Interviewer: The target is an Imm10 family immunity protein from Streptomyces. Its site combines strands bearing aromatic and small hydrophobic side chains with helical and loop segments carrying leucines and acidic residues.

The target sequence is: MADRSMPYWTIRHVEIREAVPGQTFTVFLLENDGEDARYFDLQRMLAEPGPQEIDLELDSYCIVSESEGVDYGGLAEVTMLPGRLALHFRPEAVEELELPSEEISLGIDPGIDVHELWAGMQRVLTYGNHLKVPAMRFIRPSEGEAAL

The starting 70-residue minibinder is: MEILETQKKIIQGFMARPANPSSPNKLHEDLAEALEAGEIDVDDIEDLRDFVLDPDLRAELQEFIDLVKQ

Predicted complex (target, then binder):
């Protein structure tokens, strides 16, 4: 049974911006202000992929982690839950990003605007090769959860 | 075979610039490692330089070629 009370780490800072103006757009998820903070940097180009980008498999969003590993199109599923961001990575991405599991659950600091975060993630993760776009679900706080 | 899988991975790493670029020499380190491992040779790198359209990547490849050949 997965331990849903223990996230891998907690997102405490989010940056959503054009990392290179006019060229790249990023959603940057950061654990804390420390020098060894963990992160996921989710990036896309603003331009549509050209033939060389397709040949080089740069025609998807990109994921960079604190391991300095890089993977293109490596998410299979992304679910926003109350207080949690659940990420399901493809096996290749697990190796490239040096992750402990294909399933990664991140906590979300209460100060973070989850709707703004989700919108940014949708913008990044739907870029390019449609075969690499993850299934994306936003689960609202359940009325069933309240009735339990 | 025009582009080796190793070359593709190295370019993917270079083009995926982090929000805080902490390793401006990652391309050179990856190329050097692949050369030492025998996965590519200098001719492969020159072919890659002539193939890529991105001017920043082309310039970095040329700089690496110059360093290796000195």
């Amino acid at each position: 049974m997965a331990d849903r009370s223990m996230p891998y780490w907690t997102i405490r800072h989010v940056e959503i911006r054009e990392a290179v103006p006019g060229q790249t757009f990023t959603v940057f998820l950061l654990e804390n202000d420390g020098e060894d903070a963990r992160y996921f940097d989710l990036q896309r180009m603003l331009a549509e992929p050209g033939p060389q980008e397709i040949d080089l498999e740069l025609d998807s969003y990109c994921i960079v982690s604190e391991s300095e590993g890089v993977d293109y199109g490596g998410l299979a599923e992304v679910t926003m839950l109350p207080g949690r961001l659940a990420l399901h990575f493809r096996p290749e991405a697990v190796e490239e990003l040096e992750l402990p599991s294909e399933e990664i659950s991140l906590g979300i600091d209460p100060g973070i605007d989850v709707h703004e975060l989700w919108a940014g993630m949708q913008r990044v993760l739907t870029y390019g090769n449609h075969l690499k776009v993850p299934a994306m679900r936003f689960i609202r706080p359940s009325e069933g959860e309240a009735a339990l | 075979m025009e582009i080796l899988e190793t070359q593709k991975k190295i370019i993917q790493g270079f083009m995926a610039r982090p929000a805080n670029p902490s390793s401006p020499n990652k391309l050179h380190e990856d190329l050097a490692e692949a050369l030492e491992a025998g996965e590519i040779d200098v001719d492969d790198i020159e072919d890659l330089r002539d193939f890529v359209l991105d001017p920043d990547l082309r310039a970095e490849l040329q700089e690496f070629i110059d360093l290796v050949k000195q």

How are its variants compared?

Designer: Each is made from the best design so far, the reference, and replaces it only by ranking higher. All structures and outcomes here are computed, not measured.

Interviewer: Binder loop residue Leu53 rests against target Gln52 and makes a backbone hydrogen bond to it. Does L53D loosen the hold?

Designer: No, the predicted hold is about the same. Aspartate keeps both contacts, though binder Gln12 loses a backbone hydrogen bond to target Tyr72. A backbone bond at position 53 probably needs no particular side chain.

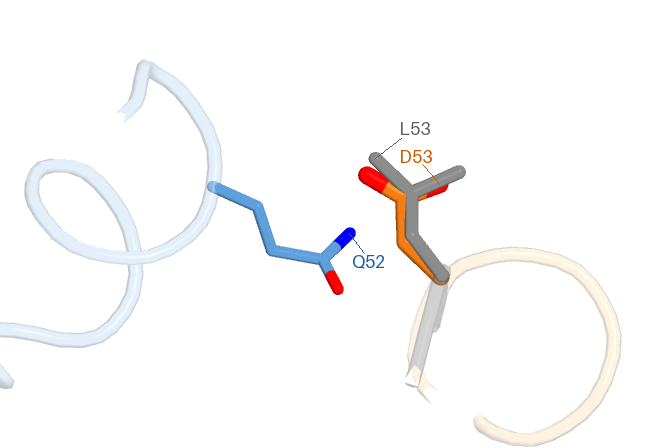
L53D beside target Gln52, with the old side chain gray, the new one orange and target residues blue. These views use one predicted model apiece and draw its polar contacts as dashes; a bond that most other predictions lack is treated as absent in the text.

Interviewer: Arg17, in the binder's first helix, grazes target Gln43. What is the consequence of R17E?

Designer: Essentially unaltered binding is predicted. Glutamate meets target Thr24 and Gln43, with a backbone hydrogen bond to the latter, and binder Ala19 reaches target Tyr39. Extra contacts need not mean a better design.

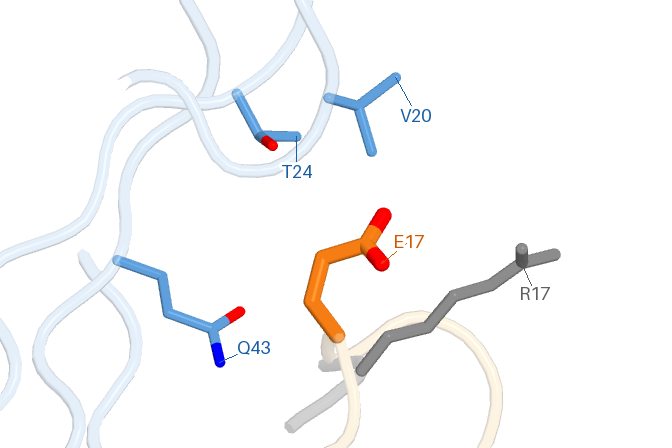
R17E with target Val20, Thr24 and Gln43.

Interviewer: Binder loop residue Ser23 brushes target Glu68. Phe51, in the binder's third helix, lies against target Gln52 and Leu56, with a backbone hydrogen bond to Gln52. S23H+F51Y: gain, loss or wash?

Designer: A predicted wash. His23 settles against target Glu68, and binder Glu5 no longer sits near the like charge of target Glu57. Tyrosine repeats phenylalanine's contacts, presumably because the ring is preserved.

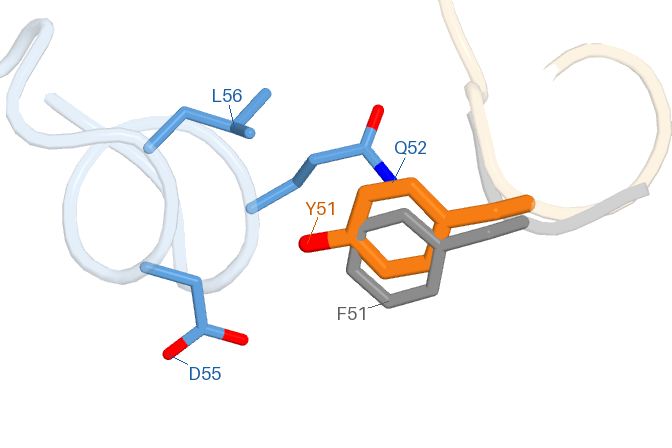
F51Y with target Gln52, Asp55 and Leu56.

Interviewer: Gln12, in the binder's first helix, hydrogen-bonds to the backbone of target Leu56, touches Leu58 and Tyr72, and has that backbone bond to Tyr72. Should Q12T be avoided?

Designer: Yes, predicted binding drops, and no reliable bound arrangement emerges. Threonine may be too short to reach the target's backbone.

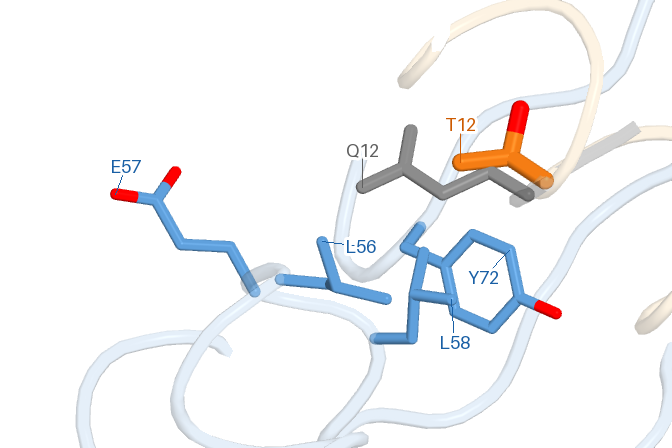
Q12T with target Leu56, Glu57, Leu58 and Tyr72.

Interviewer: On that helix, binder Lys8 lies against target Leu56 and forms a salt bridge with Glu57. Binder loop residue Lys26 skims target Glu68. True or false: K8G+K26M binds less well than the reference.

Designer: True, by prediction, and the binder's placement becomes uncertain. Glycine cannot form the salt bridge and tends to destabilize helices, but methionine could share the blame.

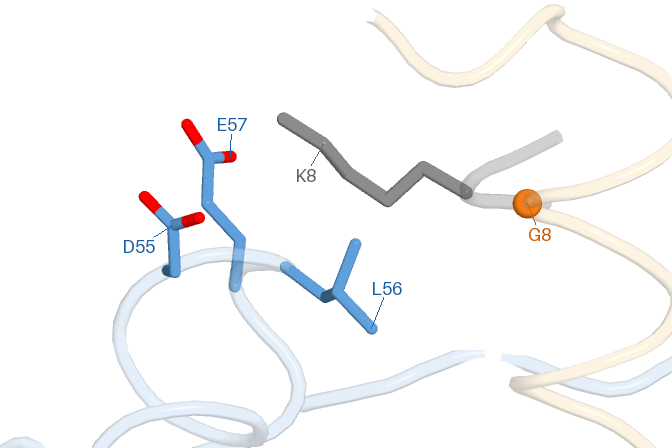
K8G with target Asp55, Leu56 and Glu57.

Interviewer: Does Q12L+L53D weaken or strengthen the grip? It replaces binder Gln12, bonded to target Leu56 and Tyr72, and binder Leu53, beside target Gln52.

Designer: It weakens the predicted grip, leaving no trustworthy contacts to inspect. Since L53D alone is neutral, Q12L is the likely cause, perhaps because leucine's side chain cannot hydrogen-bond.

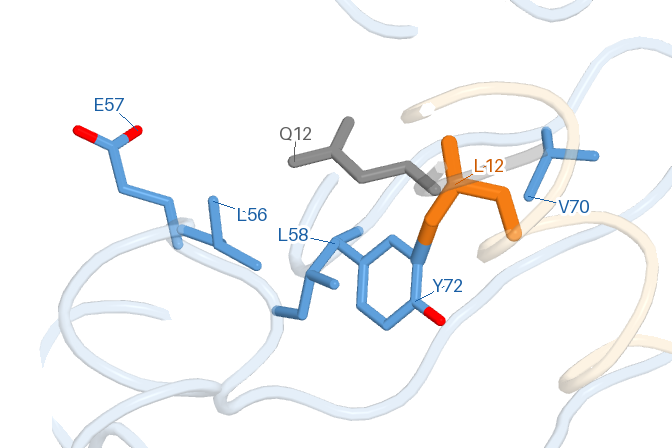
Q12L with target Leu56, Glu57, Leu58, Val70 and Tyr72.

Interviewer: Met15, in the binder's first helix, leans on target Leu58. Does M15I reduce the hold?

Designer: Yes, the modelled hold is reduced, with no dependable docking position. Both residues are hydrophobic, so shape may matter: branched isoleucine lacks methionine's flexible reach.

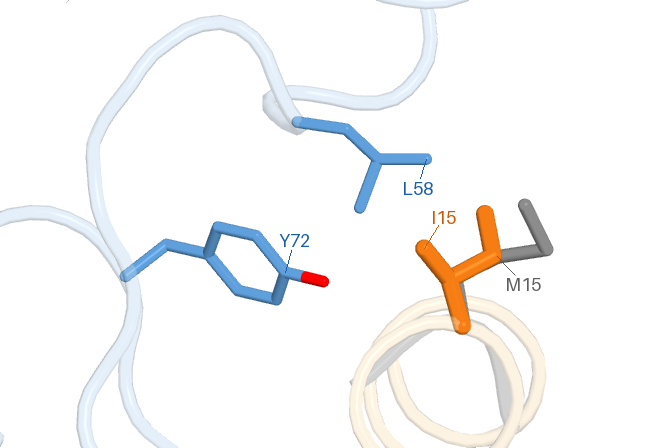
M15I with target Leu58 and Tyr72.

Interviewer: Return to binder Gln12, against target Leu56, Leu58 and Tyr72, and binder Leu53, against target Gln52. Summarize the effect of Q12K+L53F.

Designer: Computed binding is about unaltered. Phe53 keeps leucine's contacts, while Lys12 touches target Leu58 and Tyr72 without the hydrogen bonds. Target Glu57 loses both its salt bridge to binder Lys8 and its unfavorable neighbor, binder Glu5. A long, polar side chain may therefore suffice at position 12, even without those bonds.

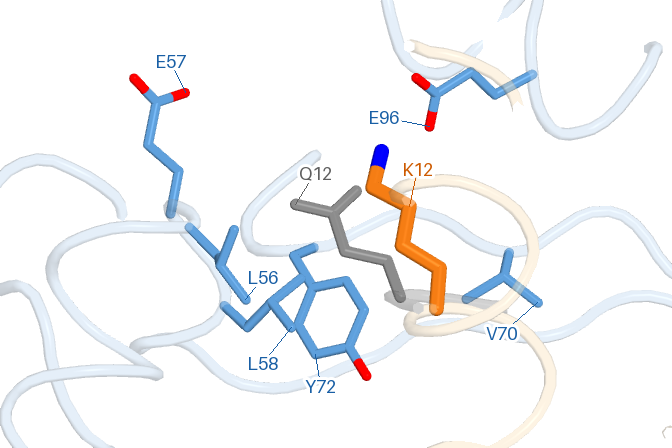
Q12K with target Leu56, Glu57, Leu58, Tyr72 and Glu96.

Interviewer: Binder Lys9, also on the first helix, forms a salt bridge with target Glu96. K9N+Q12L changes it along with the glutamine bonded to target Leu56. Gain, loss or wash?

Designer: A predicted loss, without a convincing bound structure. Leucine again looks unsuitable at position 12, and removing lysine's charge may add to the cost.

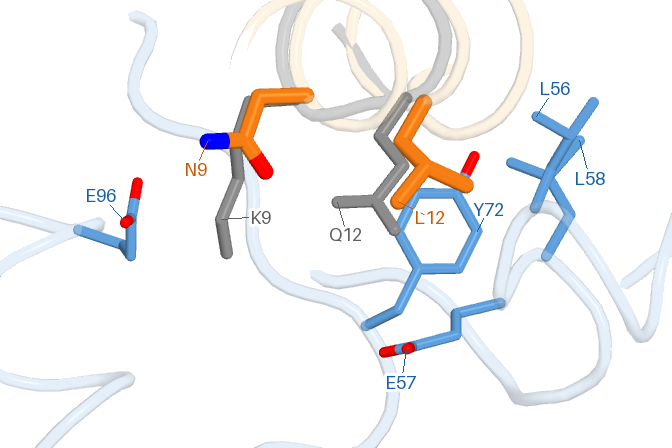
K9N+Q12L laid onto the earlier design's pose, with target Leu56, Leu58, Tyr72 and Glu96.

Interviewer: In the binder's loops, Ser23 only just reaches target Glu68, and Val52 grazes target Gln52. Should S23H+V52I be avoided?

Designer: No, it boosts predicted binding and becomes the reference. His23 presses against target Glu68, Ile52 lightly touches target Gln52 and Leu56, and binder Gln12 loses its backbone bond to target Tyr72. The larger side chains may fill space better, but neither is tested alone, and S23H+F51Y is neutral.

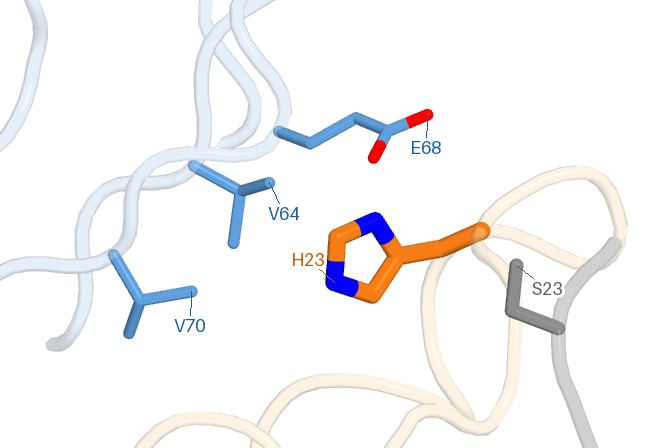
S23H with target Val64, Glu68 and Val70, the old binder laid onto the new pose.

Interviewer: Binder Lys9 pairs with target Glu96, and binder loop residue Pro24 rests on target Glu68. True or false: K9N+P24H binds less well than this reference.

Designer: True, as modelled. Neither new residue keeps a stable target contact, and binder Ala16 loses a backbone hydrogen bond to target Gln43. The missing salt bridge, a looser loop without proline, or both could be responsible.

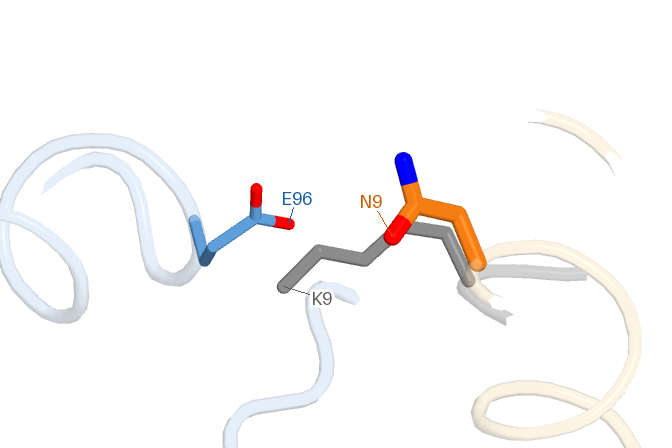
K9N with target Glu96.

Interviewer: Binder loop residue Asn20 hydrogen-bonds to target Tyr39. Does N20Q weaken or strengthen the grip?

Designer: It weakens the computed grip. Glutamine merely brushes target Phe28 and Tyr39, and the backbone bond to target Gln43 shifts from binder Ala16 to Arg17. The extra methylene probably carries the amide out of bonding position.

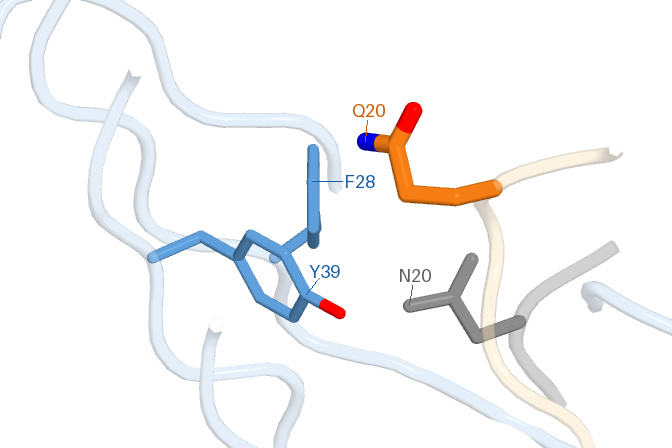
N20Q with target Phe28 and Tyr39, the old binder laid onto the new pose.

Interviewer: Ile11, in the binder's first helix, has only glancing contact with target Leu56. Does I11V reduce the hold?

Designer: No, the predicted hold becomes firmer, and this variant is now the reference. Valine skims target Leu56 and Leu58, while binder Ala16 loses its backbone bond to target Gln43. These contacts do not explain the gain.

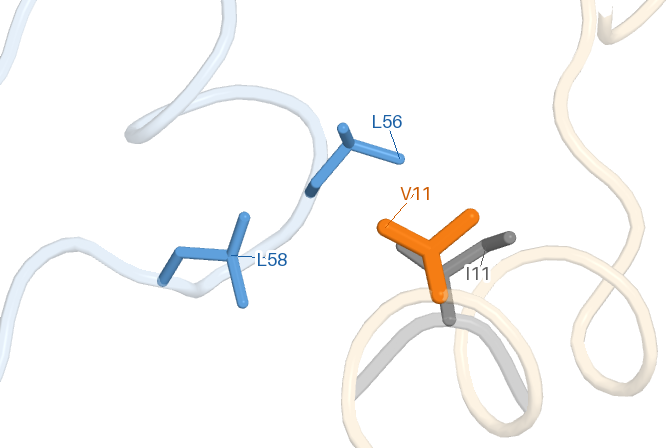
I11V with target Leu56 and Leu58.

Interviewer: Binder His23 now hydrogen-bonds to target Tyr39 and lies against Glu68, while binder loop residue Asp54 grazes target Gln52. What follows from H23W+D54T?

Designer: Reduced binding is predicted. Trp23 trades histidine's contacts for target Val64, and Thr54 remains marginal. Tryptophan may be too bulky for histidine's polar niche, though its effect is not isolated.

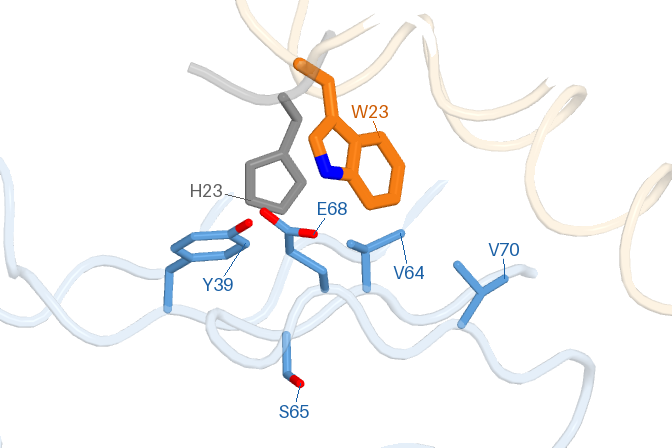
H23W with target Tyr39, Val64, Ser65, Glu68 and Val70.

Interviewer: Pro18, late in the binder's first helix, touches target Asp41, and binder Phe51 still meets target Gln52 and Leu56. P18K+F51Y: gain, loss or wash?

Designer: A large predicted gain, giving a new reference. Tyr51 keeps the old contacts and adds a hydrogen bond to target Asp55, while Lys18 scarcely reaches target Val20. Binder Ala16 regains its bond to target Gln43, binder Ala19 gains packing and a backbone bond with target Thr24, and binder His23 leaves target Glu68.

Removing proline may let the helix end settle, and tyrosine's hydroxyl suits a carboxylate. Still, F51Y brings no gain in its earlier pairing, and neither substitution can take sole credit.

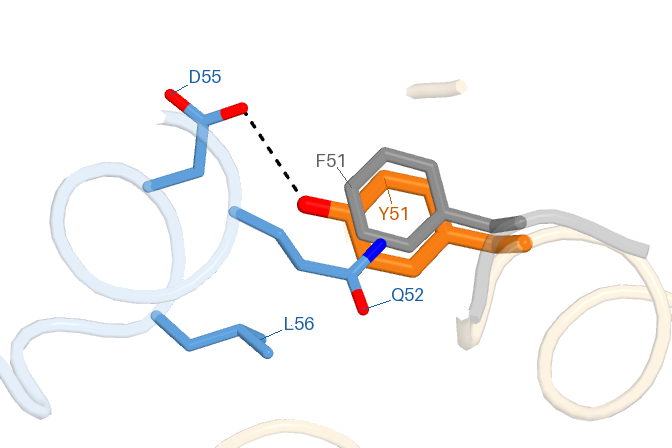
F51Y with target Gln52, Asp55 and Leu56.

Interviewer: Binder loop residues Ile3 and Leu53 contact target Leu56 and Gln52, respectively. Should I3V+L53Y be avoided?

Designer: Not necessarily. It is predicted to be neutral, so the reference stays. Both positions keep their contacts, again suggesting that the backbone matters more than the side chain at position 53.

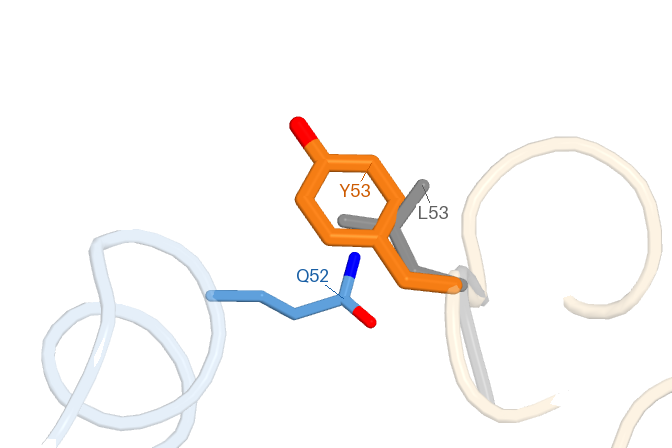
L53Y with target Gln52.

Interviewer: Binder Ala19, ending the first helix, sits on target Thr24. Binder His23 now nestles among target Phe28, Tyr39, Asp41 and Val64, hydrogen-bonding to Asp41. True or false: A19L+H23S binds less well than the reference.

Designer: True, predicted binding is far weaker. Leu19 keeps alanine's contacts and adds target Gln43, but Ser23 has no lasting contact. Binder Ala16 loses its bond to target Gln43, and binder Asn20 and Ser22 lose packing against target Asp41 and Phe28, respectively. Histidine probably anchors this loop, although leucine's bulk could also displace it.

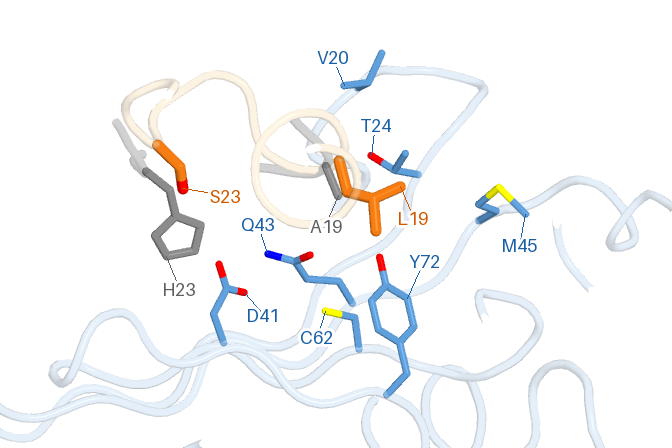
A19L+H23S with target Val20, Thr24, Asp41 and Gln43.

Interviewer: Binder Gln12 bonds to target Leu56 and touches Leu58 and Tyr72, while binder Tyr51 engages target Gln52, Asp55 and Leu56. Does Q12H+Y51H weaken or strengthen the grip?

Designer: Neither, the expected grip is essentially unchanged. His12 preserves glutamine's contacts and adds target Glu57, while His51 retains only the backbone bond to target Gln52. Binder Lys8 and Ser22 lose packing against target Leu56 and Phe28, respectively. The contacts do not readily explain why these losses cost so little.

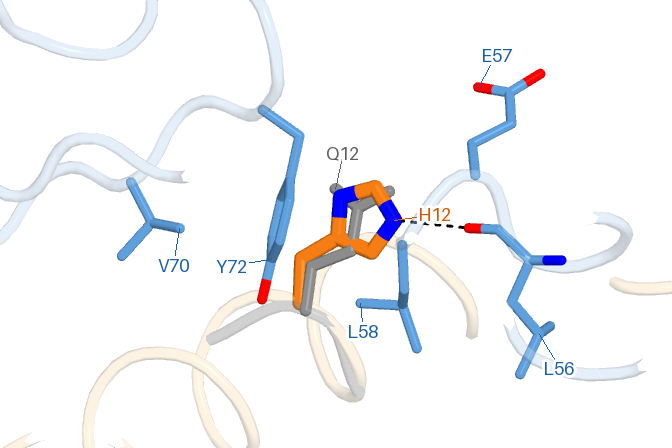
Q12H with target Leu56, Glu57, Leu58, Val70 and Tyr72.

Interviewer: Which design ranks best overall?

Designer: The one carrying I11V+P18K+S23H+F51Y+V52I. It ranks far above the start, with a confidently predicted interface.

Its sequence is: MEILETQKKIVQGFMARKANPSHPNKLHEDLAEALEAGEIDVDDIEDLRDYILDPDLRAELQEFIDLVKQ

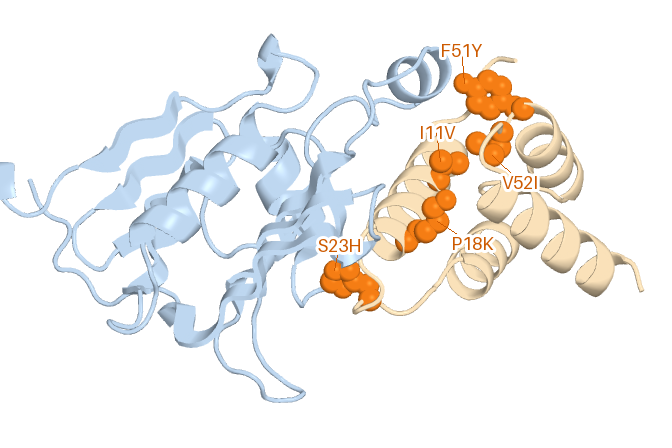
The whole final complex, with the target pale blue, the binder pale orange and side chains that differ from the start as orange spheres.

Interviewer: What does this target want from a binder?

Designer: The predictions favor a first helix with Lys8 and Lys9 facing target Glu57 and Glu96, flexible Met15 against target Leu58, and valine over isoleucine at position 11. Binder position 12 suits a polar side chain with reach: glutamine, or lysine or histidine in the pairings tried.

Along the target's strands, they favor backbone bonds from binder Ala16 and Ala19, followed by a loop with the short amide of Asn20 and the ring of His23 near target Asp41. Binder Lys18 and Tyr51 are favored together, with the tyrosine reaching target Asp55, though that bond appears dispensable. Binder positions 51 and 53 hold target Gln52 through backbone bonds, and 53 tolerates varied side chains.

The predictions argue against threonine or leucine at binder position 12, isoleucine at 15 and glutamine at 20. Less certainly, since the evidence comes from paired substitutions, they also disfavor giving up the binder's Lys8, Lys9 or His23.